# A nanobody meets an HD-GYP domain, side chain by side chain

The starting design is a nanobody set against an HD-GYP domain-containing protein from Pseudothermotoga sp. Nothing here has been assayed: every structure and every effect on binding is a model's prediction.

Target: MVKHPVNDVLKSTCEVIRYHHERWDGKGYPDGLKGTEIPLSARIVKLADVFDALTSDRCYRNAYSPEGAIEIMKSDADAFDPEILELFLKRTFFMFLERRKQGESHKTKSVSD

Starting nanobody: QVQLQESGGGLVQPGGSLRLSCAASGRTSSVKNMSWFRQAPGKEREFVATAILESGKTFYADSVQGRFTVSRDNAKNTVYLQMNSLKPEDTAVYYCAIVVLGPSGGIYHYWGQGTQVTVSS

Backbone model:
Amino acid sequence: MVKHPVNDVLKSTCEVIRYHHERWDGKGYPDGLKGTEIPLSARIVKLADVFDALTSDRCYRNAYSPEGAIEIMKSDADAFDPEILELFLKRTFFMFLERRKQGESHKTKSVSD
Amino acid sequence: QVQLQESGGGLVQPGGSLRLSCAASGRTSSVKNMSWFRQAPGKEREFVATAILESGKTFYADSVQGRFTVSRDNAKNTVYLQMNSLKPEDTAVYYCAIVVLGPSGGIYHYWGQGTQVTVSS
């Protein structure tokens, strides 16, 4: 039996499309999957999708602050796989630290009196 | 269903202060955050501030940082926007909103009806 790489990618895409609205606590849709019943790809995409939706301009409002979006997600942590949420938060935190350091590096090269 | 009601808007001189309120009612167990947006005539709704109710963390747009403060009272279902050092550019309808990551999936906003703030001499 030969597995095609294209078939694996298509299955993952279909799983994301169907299940990225499932909630870790089982209160999502369409099937009400709970915990690890939710395909891993869908659990990962859910985090990125929610963060992107909050931090992008929309026709009815402009974006939330990225820091605010993170805290909104943490306030409903039961919607997310806790291990994936932790990794997402660590990665996002480092991205904000790097941006802050870049902004402050201008200050460290101040000209002497 | 969650209903949001803003109050406290009005006319104020430049440099003055106002305090807005947003009260939530209905299924308030899902209310874990509250945000303020504002909309000036002919413009899009602009983010102003977010409060996280359990942690008390707050976040502000750059244009209002240091002048506006979000707080909440012990009732848990009401947040306030204290607006100090008001400028004519702050003139807008101010809306409160909550974001729900709910059972219907995705992200949903509940919006209030808005309260007018006019900063004018």

Numbering runs sequentially along each chain, not by an antibody scheme. The nanobody's CDR1 and CDR2 loops lie along the target helix bearing Glu71, Ile72 and Ser75. CDR3 covers the target's Val50, Ala53 and Leu54 and reaches toward His21 and Arg23, while framework residues meet the target loop from Tyr60 to Tyr64.

Mutations are always in the nanobody. Each variant is built on, and compared with, the best design so far, called the current lead.

## Around the target's Ile72 helix

Q: Phe59 in CDR2 rests on the target's Glu67, Gly68 and Glu71. How does tryptophan in place of Phe59 look for binding?

A: Poor; predicted binding deteriorates, and the starting design stays. The variant has no reliable pose, so its contacts are unknown. The larger ring may be hard to fit against the helix.

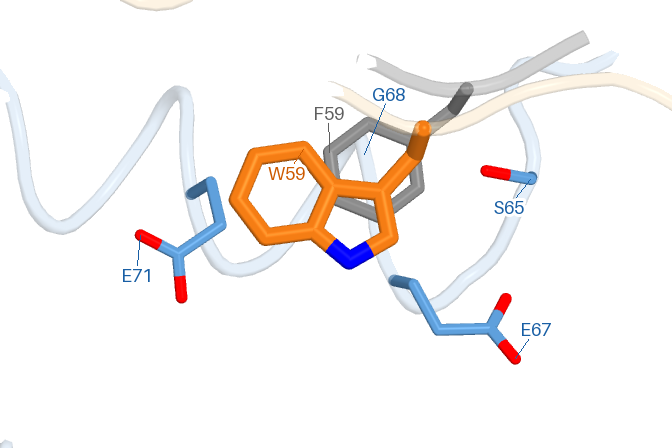
Tryptophan in place of Phe59 near the target's Ser65, Glu67, Gly68 and Glu71, with the old side chain gray, the new one orange and target residues blue. In every panel, a dashed line is a polar contact in that particular model; a bond that most other predictions lack is treated as absent in the text.

Q: Asn33 in CDR1 touches the target's Ile72. With tyrosine in place of Asn33, how well does the nanobody bind?

A: Probably far less well, so the mutation is dropped. The model cannot place this variant with confidence. A bulky ring may simply not fit where a short amide did.

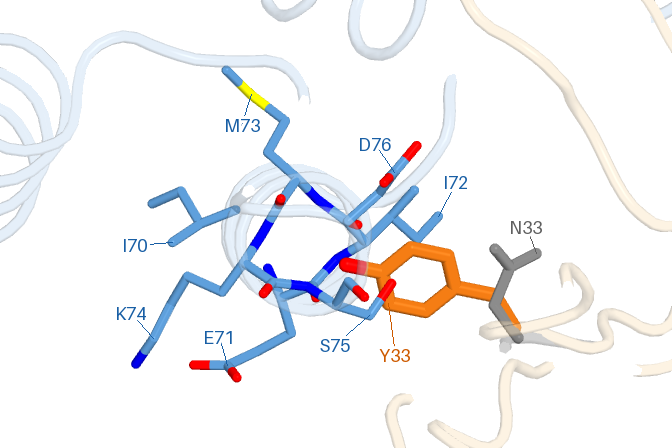
Tyrosine in place of Asn33, laid onto the earlier pose beside the target's Ile70 through Asp76.

Q: Val99 in CDR3 nestles among the target's Leu54, Tyr64 and Ile72. What does isoleucine in place of Val99 do to binding strength?

A: Predicted strength decreases, and valine stays. No trustworthy pose emerges. Isoleucine is just as suited to greasy surroundings but is one carbon larger, which suggests a snug site.

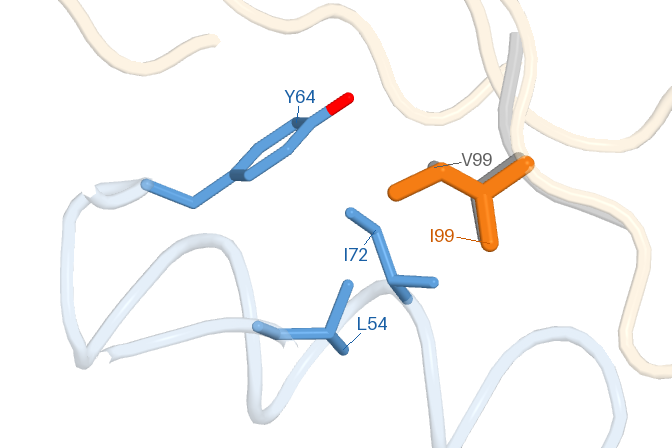
Isoleucine in place of Val99, with the target's Leu54, Tyr64 and Ile72.

## The target's Arg58 to Tyr64 loop

Q: His109 in CDR3 lies against the target's Tyr64 and hydrogen-bonds to it. Before glutamate in place of His109 goes on the order sheet, does it hurt binding?

A: No, it is predicted to help, and this becomes the current lead. Glu109 forms salt bridges with the target's Arg58 and Arg61, and both touches and hydrogen-bonds to Tyr60. The nanobody's Phe47 trades a backbone hydrogen bond to the target's Asn62 for contact with Ser65. The likely benefit is a negative charge beside an arginine-bearing loop.

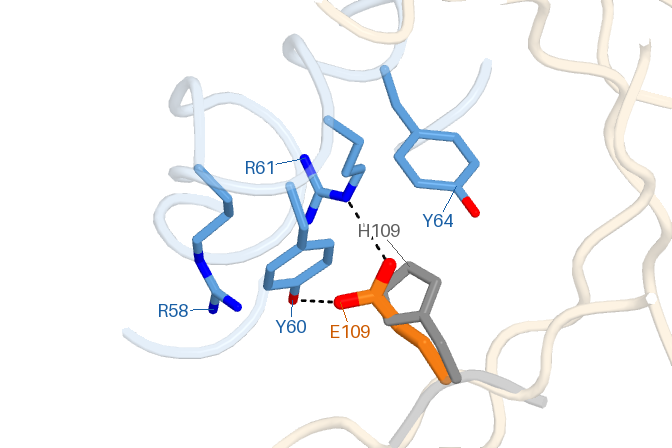
Glutamate in place of His109, with the target's Arg58, Tyr60, Arg61 and Tyr64.

## CDR2 beside the target's Glu71 and Ser75

Q: Ile52 leans on the target's Glu71 and Ile72. Does asparagine in place of Ile52 reduce affinity?

A: No, predicted affinity rises, and this variant takes over as lead. Asn52 hydrogen-bonds to the side chain and backbone of the target's Glu71 and touches Ser75. The nanobody's Asn33 gains a hydrogen bond to that serine, and its Lys57 no longer sits near the like-charged target Lys74, though its Phe59 loses contact with Gly68 and Glu71. An amide apparently satisfies polar groups that isoleucine could only cover.

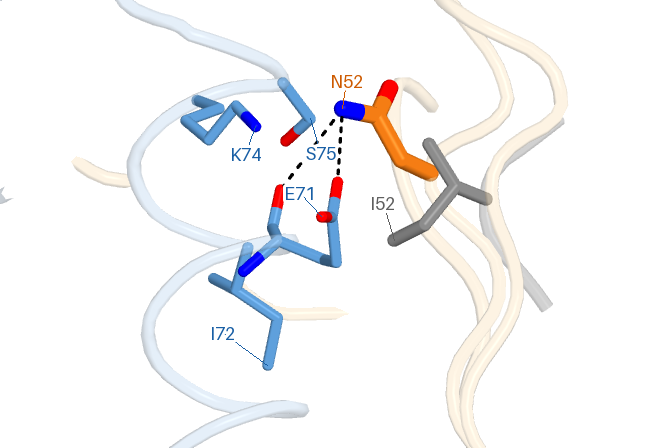
Asparagine in place of Ile52, with the target's Glu71, Ile72, Lys74 and Ser75.

Q: Glu54 now touches the target's Ser75. How does lysine in place of Glu54 look for binding?

A: Unremarkable, with predicted binding about the same and the lead unchanged. Lys54 only grazes that serine, and the nanobody's Leu101 loses touch with the target's Ala79. Charge seems to matter little here.

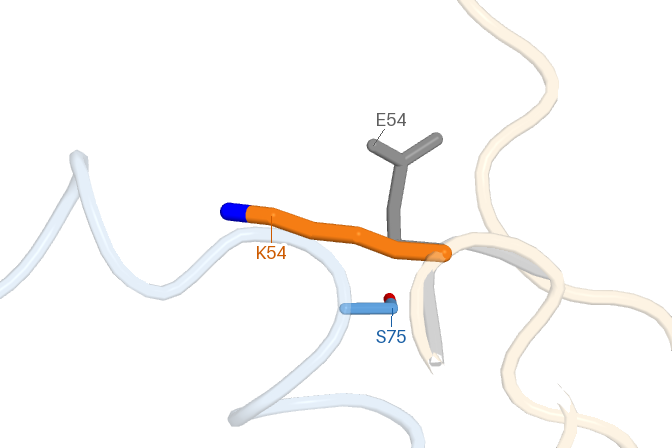
Lysine in place of Glu54, with the target's Ser75.

## Across the CDR loops

Q: Lys57 touches the target's Glu71 and Val111, and Phe59 its Ser65, Glu67, Thr108 and Val111. Leu101 meets the target's Val50, Asp76, Ala79 and Phe80, with a backbone hydrogen bond to Arg23. How well does a variant bind with arginine in place of Lys57, histidine in place of Phe59 and isoleucine in place of Leu101?

A: Probably far less well, and it is set aside. The nanobody docks differently: Arg57 and His59 both engage the target's Asp78, while Ile101 keeps most of leucine's partners. The new contacts do not explain the loss, and no single mutation can be blamed.

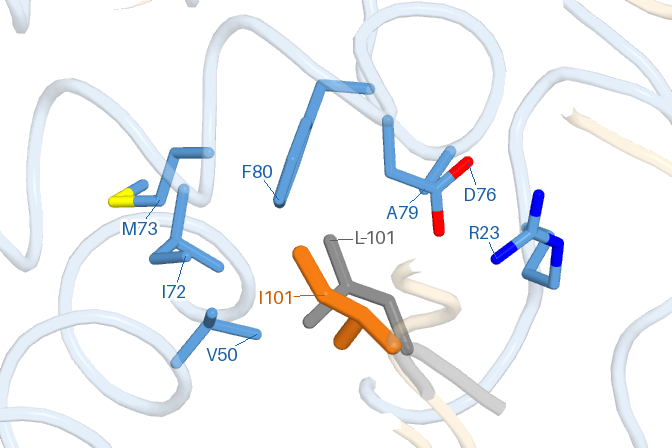
Isoleucine in place of Leu101, with the target's Arg23, Val50, Ile72, Met73, Asp76, Ala79 and Phe80.

Q: Asn33 contacts the target's Ile72 and Ser75, Phe59 sits by its Ser65 and Glu67, and Glu109 engages its Tyr60 and Arg61. What is the impact of isoleucine in place of Asn33, tyrosine in place of Phe59 and glutamine in place of Glu109?

A: Predicted binding strength falls sharply, with no dependable pose, so the lead stands. Isoleucine cannot make asparagine's hydrogen bond, glutamine cannot form a salt bridge, and tyrosine adds bulk. Any of these could contribute.

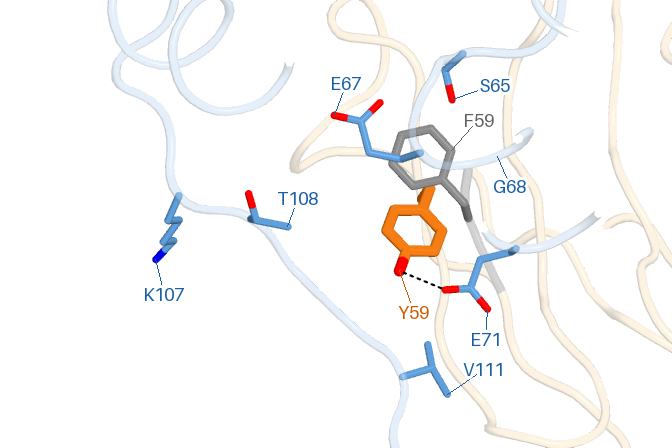
Tyrosine in place of Phe59, with target residues including Ser65, Glu67, Gly68 and Glu71.

Q: Ser55 brushes the target's Glu71, Leu101 lies against its Val50, Asp76, Ala79 and Phe80, and Gly102 has no steady partner. Would lysine in place of Ser55, lysine in place of Leu101 and glutamine in place of Gly102 hurt binding?

A: Yes, binding is expected to suffer badly, and none is kept. The pose is too uncertain to read. A charge on a largely nonpolar patch could be costly, as could losing glycine's flexibility.

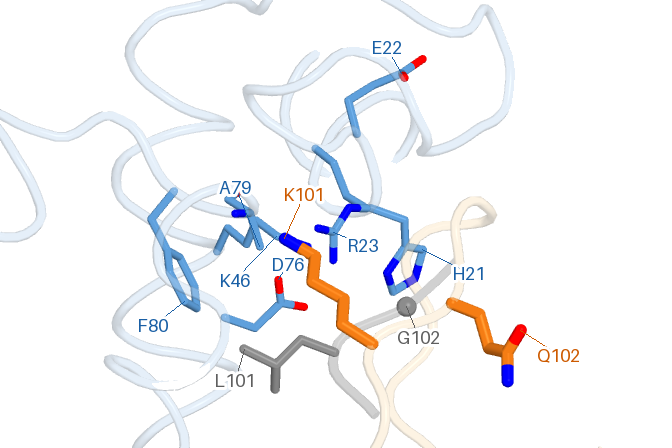
Lysine in place of Leu101 and glutamine in place of Gly102, laid onto the earlier pose near the target's His21, Arg23, Asp76 and Phe80.

Q: Phe59 contacts the target's Ser65, Glu67, Thr108 and Val111, while Pro103 and Gly105 skim its His21 and Tyr29. Do histidine in place of Phe59, lysine in place of Pro103 and serine in place of Gly105 reduce affinity?

A: No, modelled affinity increases, and all three enter the current lead. His59 hydrogen-bonds to the target's Ser65 and still touches Glu67. Lys103 and Ser105 make little contact, but the neighbouring Ser104 now rests on the target's Tyr29 and forms a backbone hydrogen bond to it. The nanobody's Val99 also regains the target's Tyr64. A smaller polar ring or a reshaped CDR3 could be responsible; this variant cannot separate them.

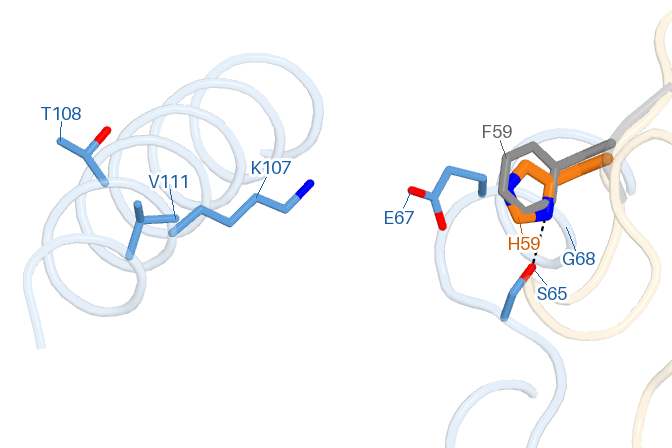
Histidine in place of Phe59, with target residues including Ser65, Glu67 and Gly68.

## The CDR3 tip and the wider interface

Q: Ser104 holds the target's Tyr29, Ser105 grazes its His21, and Glu109 bonds with its Tyr60, Arg61 and Tyr64. How do glycine in place of Ser104, proline in place of Ser105 and threonine in place of Glu109 look for binding?

A: Poor; computed binding weakens, and the lead is retained. Pro105 settles on the target's His21 and Tyr29, but Gly104 barely reaches them and Thr109 has no lasting contact. Losing the salt bridge is a plausible cause, though it is not isolated.

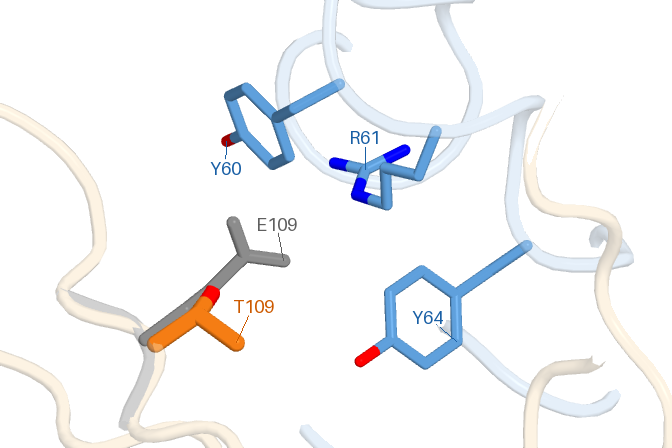
Threonine in place of Glu109, with the target's Tyr60, Arg61 and Tyr64.

Q: With only alanine in place of Ser104, the partner of the target's Tyr29, how well does the nanobody bind?

A: Probably about as well as before, so serine stays. Ala104 loses the backbone hydrogen bond and only skims the target's His21 and Tyr29. That contact appears dispensable, which points to the other mutations in the previous variant.

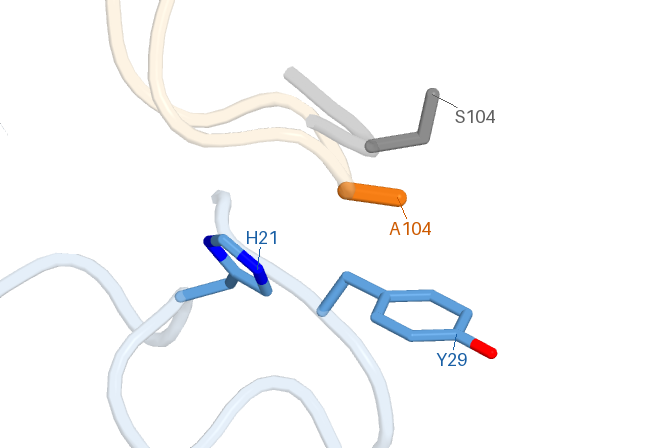
Alanine in place of Ser104, with the target's His21 and Tyr29.

Q: Ser35 touches the target's Tyr64, Glu54 its Ser75, and Leu101 its Arg23, Asp76, Ala79 and Phe80. What do asparagine in place of Ser35, lysine in place of Glu54 and glutamine in place of Leu101 do to binding strength?

A: Predicted strength drops steeply, and the variant is discarded. Asn35 merely brushes the target's Ile72, Lys54 finds no steady partner, and Gln101 retains only Phe80. Since Lys54 alone was about neutral on an earlier lead, suspicion falls on positions 35 and 101.

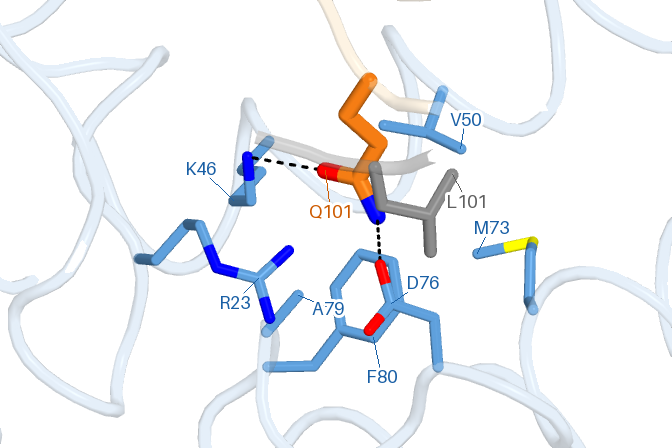
Glutamine in place of Leu101, with target residues including Arg23, Asp76, Ala79 and Phe80.

Q: Ser35 sits on the target's Tyr64, Gly102 skirts its His21, Arg23 and Lys46, and Ser105 grazes its His21. Before ordering tyrosine in place of Ser35, isoleucine in place of Gly102 and asparagine in place of Ser105, should we expect harm?

A: Yes, predicted binding suffers greatly, and the lead holds. No convincing pose is found. Every mutation enlarges a small residue, so crowding is a reasonable guess.

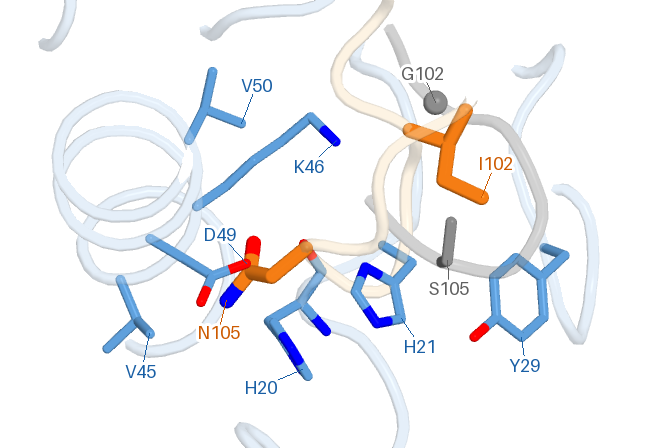
Asparagine in place of Ser105 and isoleucine in place of Gly102, laid onto the earlier pose near the target's His21, Tyr29, Lys46 and Val50.

Q: Lys103 only brushes the target's His21 and Tyr29. Does leucine in place of Lys103 reduce affinity?

A: No, predicted affinity seems steady, and lysine remains. Leu103 hardly meets the target's Tyr29, while the nanobody's Val99 and Ser104 lose their packing against Tyr64 and Tyr29, respectively. Lysine's charge therefore seems unnecessary.

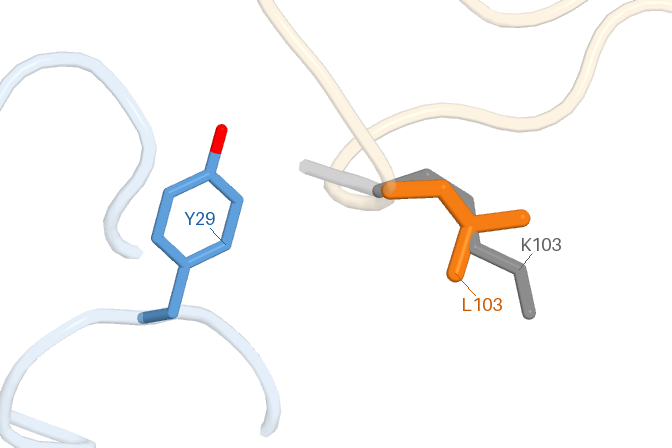
Leucine in place of Lys103, with the target's Tyr29.

Q: Asn52 hydrogen-bonds to the target's Glu71, Ala97 grazes its Tyr64, and Leu101 lies on its Asp76, Ala79 and Phe80. How does tyrosine in place of each of Asn52, Ala97 and Leu101 look for binding?

A: Very poor; modelled binding deteriorates sharply, and the lead is unchanged. The model settles on no clear pose. The large rings may crowd the interface, and the amide at position 52 is gone too.

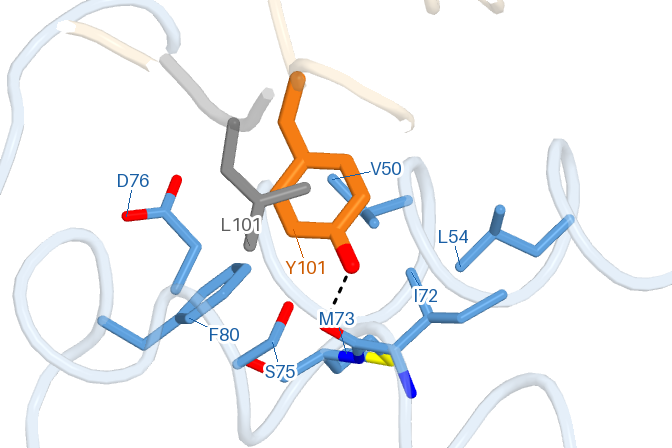
Tyrosine in place of Leu101, with target residues including Val50, Leu54, Ile72, Asp76 and Phe80.

## The whole interface

The best design carries Asn52, His59, Lys103, Ser105 and Glu109. It is predicted to bind far better than the start, with a confidently modelled interface.

Final nanobody: QVQLQESGGGLVQPGGSLRLSCAASGRTSSVKNMSWFRQAPGKEREFVATANLESGKTHYADSVQGRFTVSRDNAKNTVYLQMNSLKPEDTAVYYCAIVVLGKSSGIYEYWGQGTQVTVSS

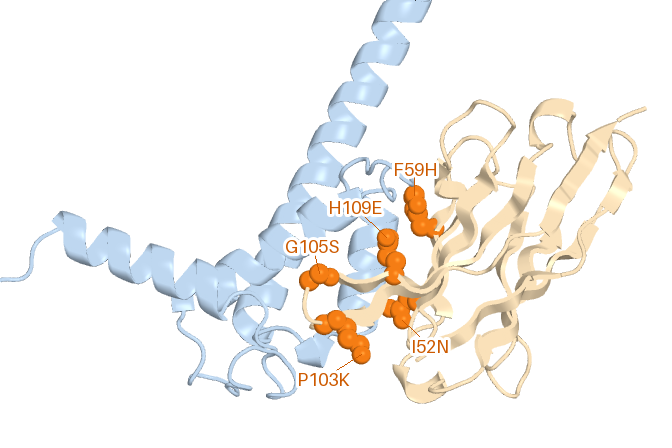
The final complex, with the target pale blue, the nanobody pale orange and side chains that differ from the start as orange spheres.

The predictions favor a compact nonpolar centre with well-matched polar edges. The nanobody's Val99 and Ile107 cover the target's surface around Leu54, and its Leu101 meets Ala79 and Phe80. Every variant replacing Leu101 fares far worse, though always alongside other mutations. The framework's Phe37, Arg45, Phe47 and Trp111 line the target's Tyr60 to Ser65 stretch throughout the start and final models.

The clearest predicted gains come from an acid at nanobody position 109, facing the target's Arg61, and a small amide at 52, facing its Glu71. Histidine at 59 pairs with the target's Ser65, but its benefit is not isolated. Nanobody positions 54, 103 and 104 tolerate the single substitutions tried.

The predictions argue against extra bulk at nanobody positions 33, 59 and 99. More tentatively, they favor keeping Ser35 and Gly102 small, Leu101 in place and the negative charge at 109.